User: A phenylalanine on a loop, next to a long helix and a lysine-rich sheet, marks this site on Vibrio cholerae UPF0325 protein VC_2264.

The target is: MFPHLVGLGINEPTQIERYSLRQEAHKDVLKIYFKKQKGELFAKSVKFKYPRQIKNVLVDSGSHQYKEVTEINRNLTLVIDELNKITKPEVMGEVDVKQKILNDLRHLEKVVASKIAEIEADLQKLN

The starting minibinder is: NKLKERAKRLLRKLKRKQKDFNKTVEKFIEMLESGDDPDEVEEEIDEFVEQFERDVIKDLRKFLNQ

Co-folded model of the target and the binder:
Amino acid sequence: MFPHLVGLGINEPTQIERYSLRQEAHKDVLKIYFKKQKGELFAKSVKFKYPRQIKNVLVDSGSHQYKEVTEINRNLTLVIDELNKITKPEVMGEVDVKQKILNDLRHLEKVVASKIAEIEADLQKLN
Amino acid sequence: NKLKERAKRLLRKLKRKQKDFNKTVEKFIEMLESGDDPDEVEEEIDEFVEQFERDVIKDLRKFLNQ
Repeated sequence: MFPHLVGLGINEPTQIERYSLRQEAHKDVLKIYFKKQKGELFAKSVKFKYPRQIKNVLVDSGSHQYKEVTEINRNLTLVIDELNKITKPEVMGEVDVKQKILNDLRHLEKVVASKIAEIEADLQKLN
Repeated sequence: NKLKERAKRLLRKLKRKQKDFNKTVEKFIEMLESGDDPDEVEEEIDEFVEQFERDVIKDLRKFLNQ
């Protein structure tokens, strides 16, 4: 049902929890997050990079003037169409990639601390 | 009680891994602030997180199997 996601090696597309898409310089970066499985500390994710295509587009045929534009990779567009049938994208605003990654790092610290506290509580029950 | 001592040893090991995890997070923050490519740093973070999880799960399985 999802041939483009399967083509990326995602054999169980229904396990996708969410995705994010961001633009960097001359590429788009797609990151797909999967539903957390029992026993996992962190949700799994995979990342794909799609170079943008650079095209010269005729803007004035009389003067033969061209403008360089960048276009989203067509295969990425097809993958996004399939992803949108499964889940909704994270809200895309003006994105500071560095700040997003910094926030993710602080979140990871909290997740680790929380999980270790759970293990400590469980071990104390061994009495 | 050997089970209780093994549990204490596991907990100390896990808390040490937590401290090392937090130190590595600080390293990644420094890399980002020094101007390293955020995409490359993110890939390193993802690999590190996966390895950390494997290490913790290994310790837990070892504890349960003894």

How do they meet?

Advisor: The binder's two helices lie along the target's helix, and the second also reaches the sheet and loop. All structures and binding effects here are computed estimates, with no experimental test. Each step makes substitutions in the template, the best binder so far.

User: Would you expect D37G and V49P to loosen this binder's hold?

Advisor: Yes, the predicted hold loosens greatly, with no reliable bound arrangement. Binder Asp37, in the connecting loop, has no steady partner, but Val49 rests against target Phe42 and Leu108. Proline there plausibly disrupts the second helix, though neither substitution is tested alone.

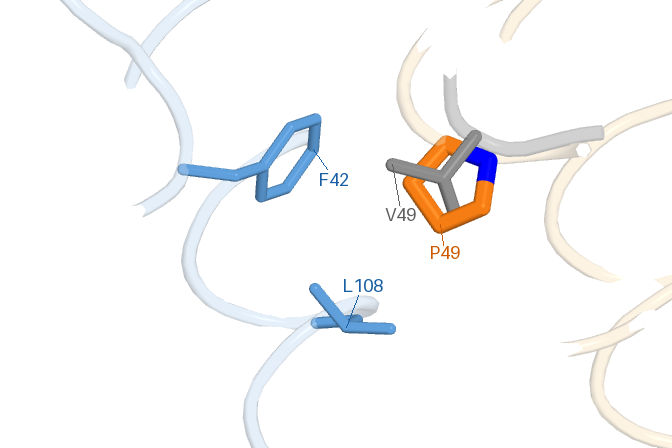
V49P beside target Phe42 and Leu108, with the old side chain gray, the new one orange and target residues blue. Dashes in these pictures mark polar contacts in a single prediction; the discussion ignores those that don't recur across predictions.

User: Pick the word for binding with I45Y and E53Q: stronger or weaker?

Advisor: Weaker, by prediction. Binder Tyr45 reaches target Ile101 and Leu108 as well as Leu105, but binder Val49 loses Leu108. Gln53 stays against the target's loop while giving up glutamate's salt bridge to Lys44. Crowding or the lost charge could be responsible.

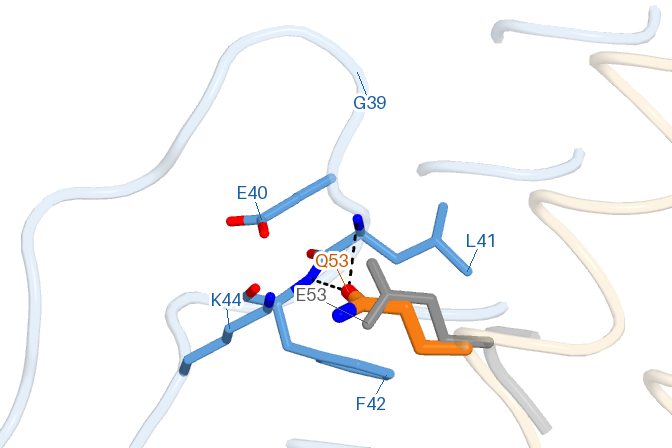
E53Q beside target Leu41, Phe42 and Lys44.

User: Are K17H, D46E, E53M and K62E likely to harm binding?

Advisor: Yes, the models suggest harm. Binder positions 17 and 62 make no steady contact either way. Glu46 trades a salt bridge with target Lys31 for contact with Phe42, and Met53 keeps only target Leu41, without the backbone hydrogen bond. The lost polar pairings may explain it.

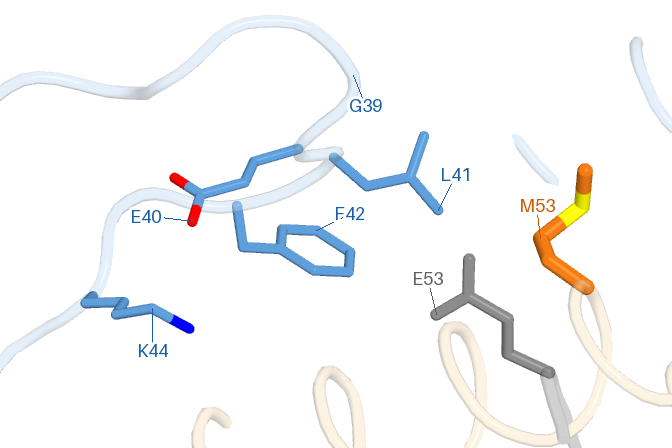
E53M with target Glu40, Leu41, Phe42 and Lys44.

User: Will L10I and E42W let the binder engage more strongly?

Advisor: No, far less strongly in the prediction, which finds no dependable placement. Binder Leu10 touches target Leu123, while binder Glu42 pairs with target Arg22, Lys31 and Lys47. A bulky, neutral tryptophan probably suits that positive cluster poorly.

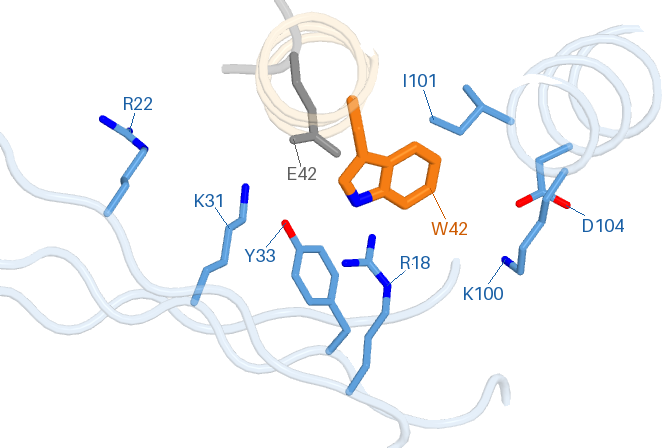
E42W among target Arg22, Lys31 and Ile101.

User: Do L32N, E43M, F52L and E53L favor binding or disfavor it?

Advisor: They heavily disfavor predicted binding, leaving the new contacts uncertain. The binder loses acids that pair with target Lys49 and Lys44, an aromatic ring against Phe42, and a leucine against Ile101 and Leu102. Their shares of the damage cannot be separated.

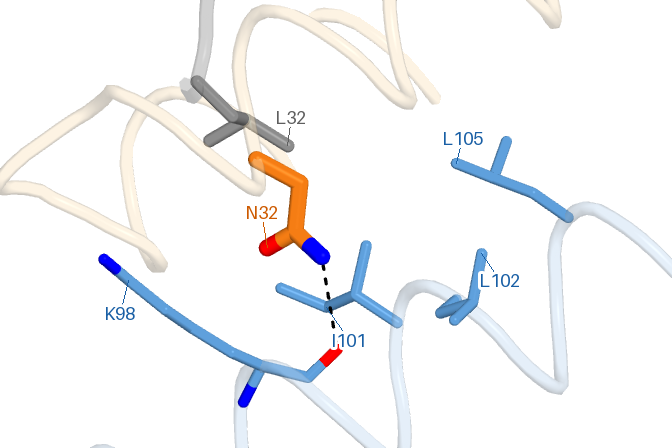
L32N near target Lys98, Ile101 and Leu102.

User: Would you expect D37L and E53R to loosen the hold?

Advisor: Yes, sharply, and no convincing complex is modeled. Arginine puts a positive charge where binder Glu53 pairs with target Lys44, so repulsion is plausible. Leucine in the binder's loop may also contribute.

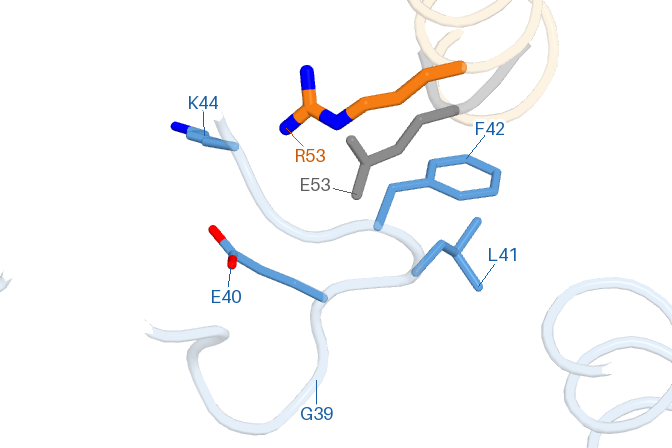
E53R beside target Glu40, Leu41 and Lys44.

User: Stronger or weaker with Q18F and V25Y?

Advisor: Weaker, as computed. Both first-helix rings keep their predecessors' target partners: Val112 and Ile116 for position 18, which adds Ala113, and Leu105 and Glu109 for position 25. Binder Phe63 loses target Leu126, but the contacts offer no clear explanation.

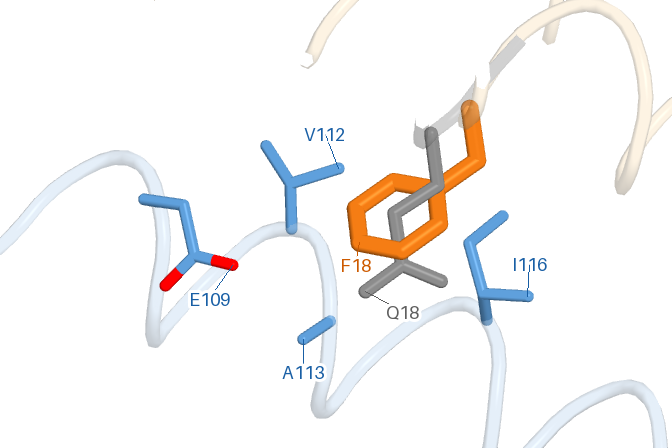
Q18F with target Val112, Ala113 and Ile116.

User: Are F28I, L32I, E42V and E53F likely to be harmful?

Advisor: Yes, severe harm is predicted, with no trustworthy fit. Binder Phe28 and Leu32 normally meet the target's helix around Leu102 and Leu105. Isoleucines may fit differently there, while removing binder Glu42 and Glu53 sacrifices salt bridges at two separate patches.

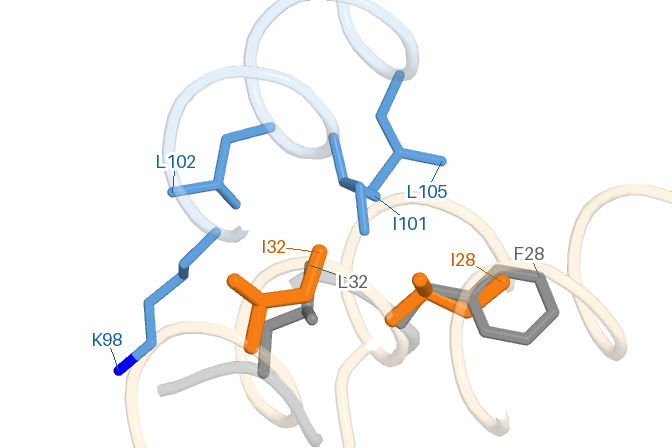
L32I and F28I laid onto the template's pose, near target Ile101, Leu102 and Leu105.

User: Will P38I and E43D let the binder engage more strongly?

Advisor: Yes, more strongly in the models, and this becomes the template. Binder Pro38 only grazes target Val97 and Ile101, whereas Ile38 rests against Lys98. The shorter Asp43 keeps the salt bridge to target Lys49 and adds one to Lys47. Either substitution may seat the start of the second helix better.

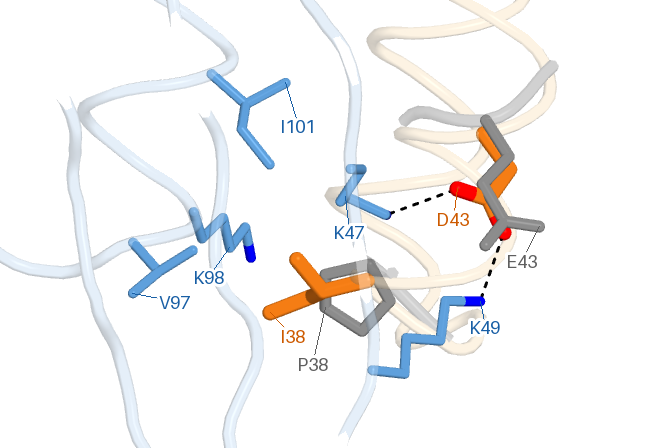
E43D and P38I with target Lys47, Lys49 and Lys98.

User: Do A7K and I29F favor binding or disfavor it?

Advisor: Neither, the predictions suggest, so the template stays. Binder Lys7 keeps alanine's contact with target Leu123 and hydrogen-bonds to the backbone there and at Leu126. Phe29 adds target Leu105 to Leu102 and Arg106. These extra contacts bring no evident gain.

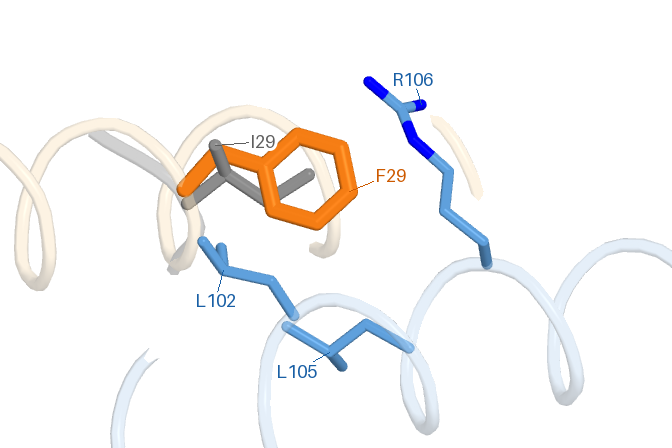
I29F beside target Leu102, Leu105 and Arg106.

User: Would you expect E50G and E53M to loosen the hold?

Advisor: Yes, the modeled hold is much looser. Met53 again loses the salt bridge to target Lys44 and hydrogen bonding to the loop's backbone, and binder Phe52 leaves target Phe42. Binder Glu50 only brushes target Ser45, but glycine may destabilize the binder's helix.

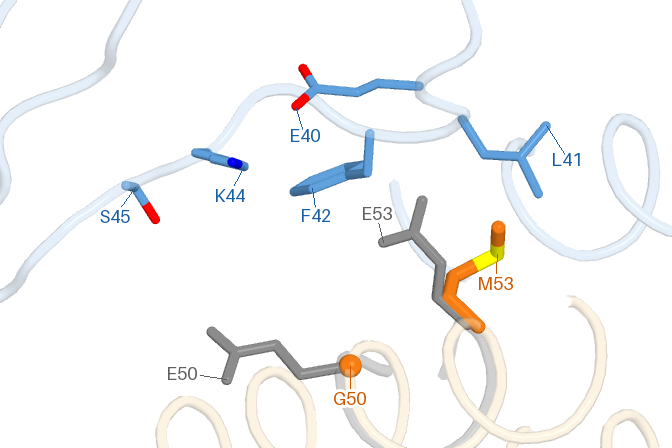
E53M and E50G near target Leu41, Phe42, Lys44 and Ser45.

User: Which word fits L10G with I45M: stronger or weaker?

Advisor: Weaker is the prediction. Met45 adds target Ile101 to Leu105, but Gly10 loses a light touch on target Leu123. Nearby, binder Leu14 and Leu60 leave target Ile119, and binder Phe63 leaves Leu123, suggesting that this end of the interface slackens.

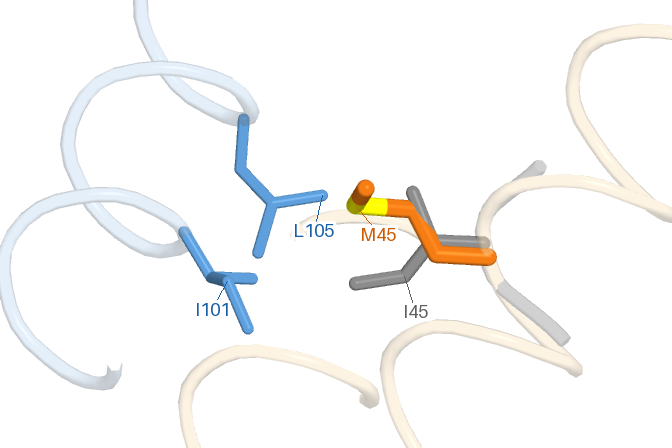
I45M with target Ile101 and Leu105.

User: Are D39Y and F52Y likely to hurt?

Advisor: Yes, binding is expected to suffer. Binder Asp39 pairs with target Arg22, Lys27, Lys47 and Lys49, while Tyr39 merely lies against Arg22 and Glu24. Tyr52 retains target Phe42 and Val112 and adds Leu41, so the lost charge seems the likelier cause.

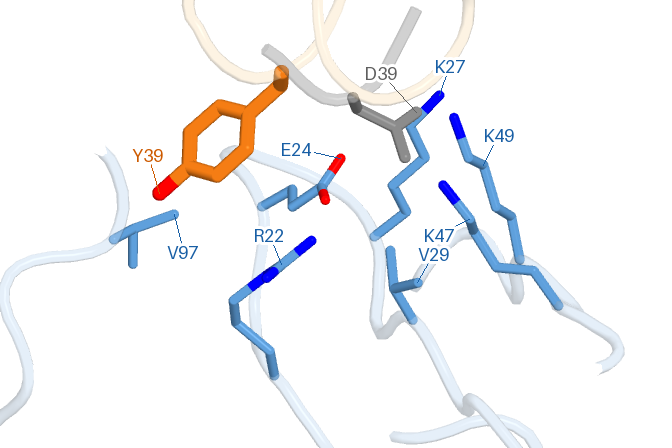
D39Y among target Arg22, Glu24, Lys27, Lys47 and Lys49.

User: Will L11S, I29F, D39E and F52V strengthen engagement?

Advisor: No, computed binding is far weaker. Ser11 swaps packing for a hydrogen bond to target Glu120, and Phe29 again adds Leu105. However, Glu39 loses target Arg22 and Lys47 despite keeping its charge, and the small Val52 loses target Phe42 and Val112. Both losses probably matter.

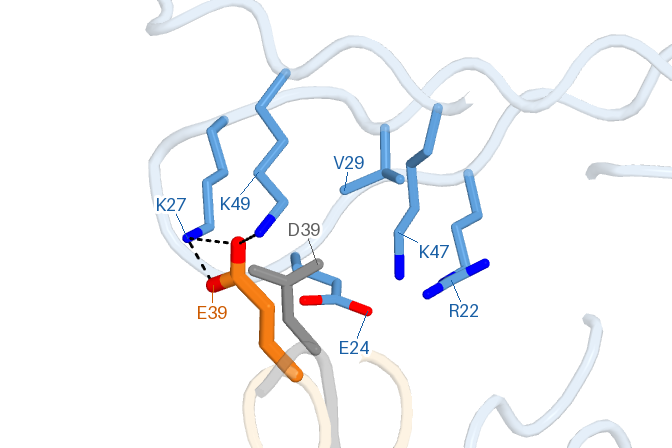
D39E with target Arg22, Lys27, Lys47 and Lys49.

User: Do L10W, Q18S, D39E and F52W favor binding or disfavor it?

Advisor: They disfavor it in the models. Trp10 reaches target Ile119, and Trp52 keeps phenylalanine's partners while adding target Leu41. But Ser18 hardly reaches target Val112 and Ile116, and Glu39 again misses Arg22 and Lys47, hinting that the acid's length matters.

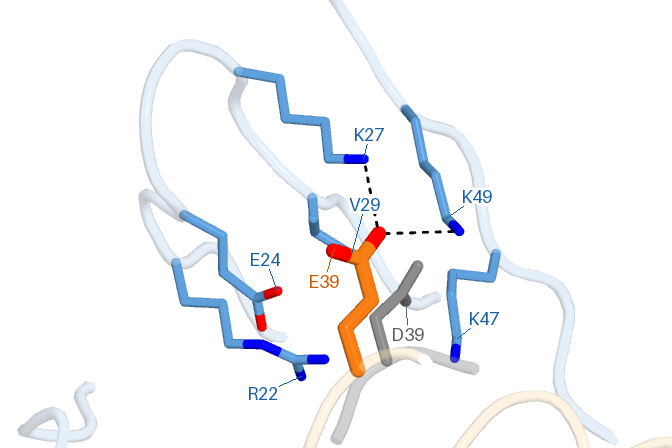
D39E beside target Glu24, Lys27 and Lys49.

User: Would you expect F28Y, E42G, E50D and F52M to loosen the hold?

Advisor: Yes, drastically, with no credible docking predicted. Glycine removes binder Glu42's salt bridges and may weaken the helix. The side chains facing target Leu105, Ser45 and Phe42 change too, so the cause remains unresolved.

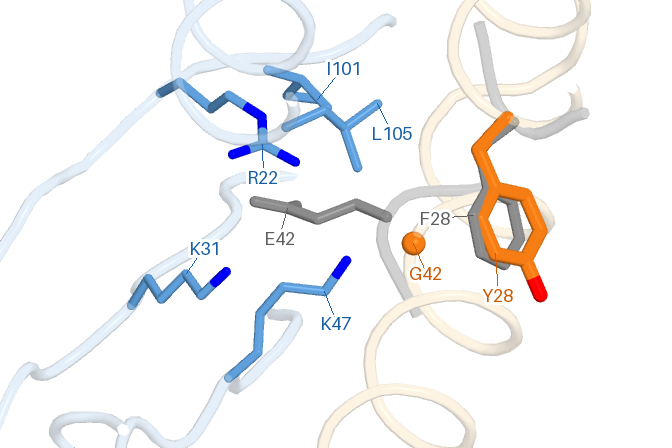
E42G and F28Y laid onto the template's pose, near target Arg22, Lys31, Lys47 and Leu105.

User: Stronger or weaker with A7K, I29F, D37S and I57K?

Advisor: Stronger, by prediction, and all four join the template. Binder Lys7 and Phe29 repeat their earlier contacts, and as that pair is neutral alone, the gain seems to need at least one of the others. Ser37 replaces an acid near target Glu24 with a hydrogen bond to it, while Lys57, like isoleucine, only skims the target's loop. Relieved repulsion is the plausible explanation, though D37S is never isolated.

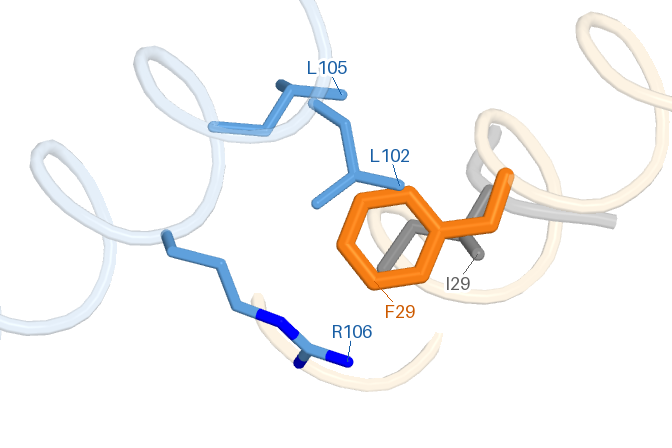
I29F with target Leu102, Leu105 and Arg106.

User: Which design is best overall?

Advisor: The one carrying A7K, I29F, D37S, P38I, E43D and I57K, predicted to bind far better than the start.

Its sequence is: NKLKERKKRLLRKLKRKQKDFNKTVEKFFEMLESGDSIDEVEDEIDEFVEQFERDVKKDLRKFLNQ

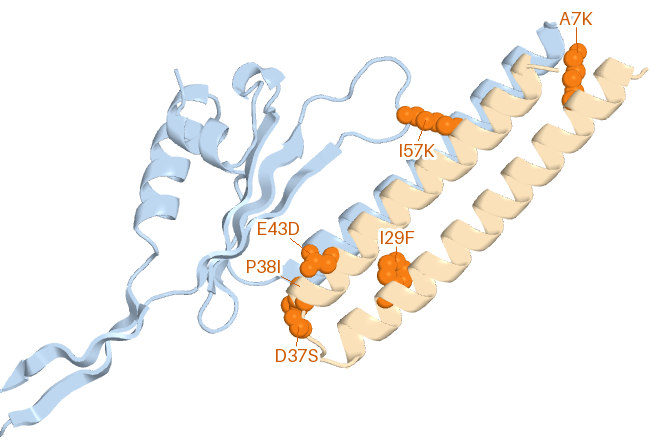
The final complex, with the target pale blue, the binder pale orange and side chains that differ from the start as orange spheres.

User: What does this target want from a binder?

Advisor: The predictions favor acids facing the target's positive sheet: aspartate at binder positions 39, 43 and 46, and glutamate at 42. Beside target Glu24, they appear to favor a neutral hydrogen-bonding residue at 37, followed by isoleucine.

At the target's Phe42 loop, they favor binder Val49, an aromatic Phe52, and Glu53 bonding to the backbone. Along the target's helix, they favor a hydrophobic strip including binder Leu10, Leu14, Phe21, Val25, Leu32, Ile45, Leu60 and Phe63.

Because the substitutions come in groups, individual preferences remain inferences. Still, every variant replacing binder Asp39, Glu42, Phe52 or Glu53 is predicted to bind worse. The models also argue against putting proline or glycine within the helices, and against adding bulk simply to gain contacts.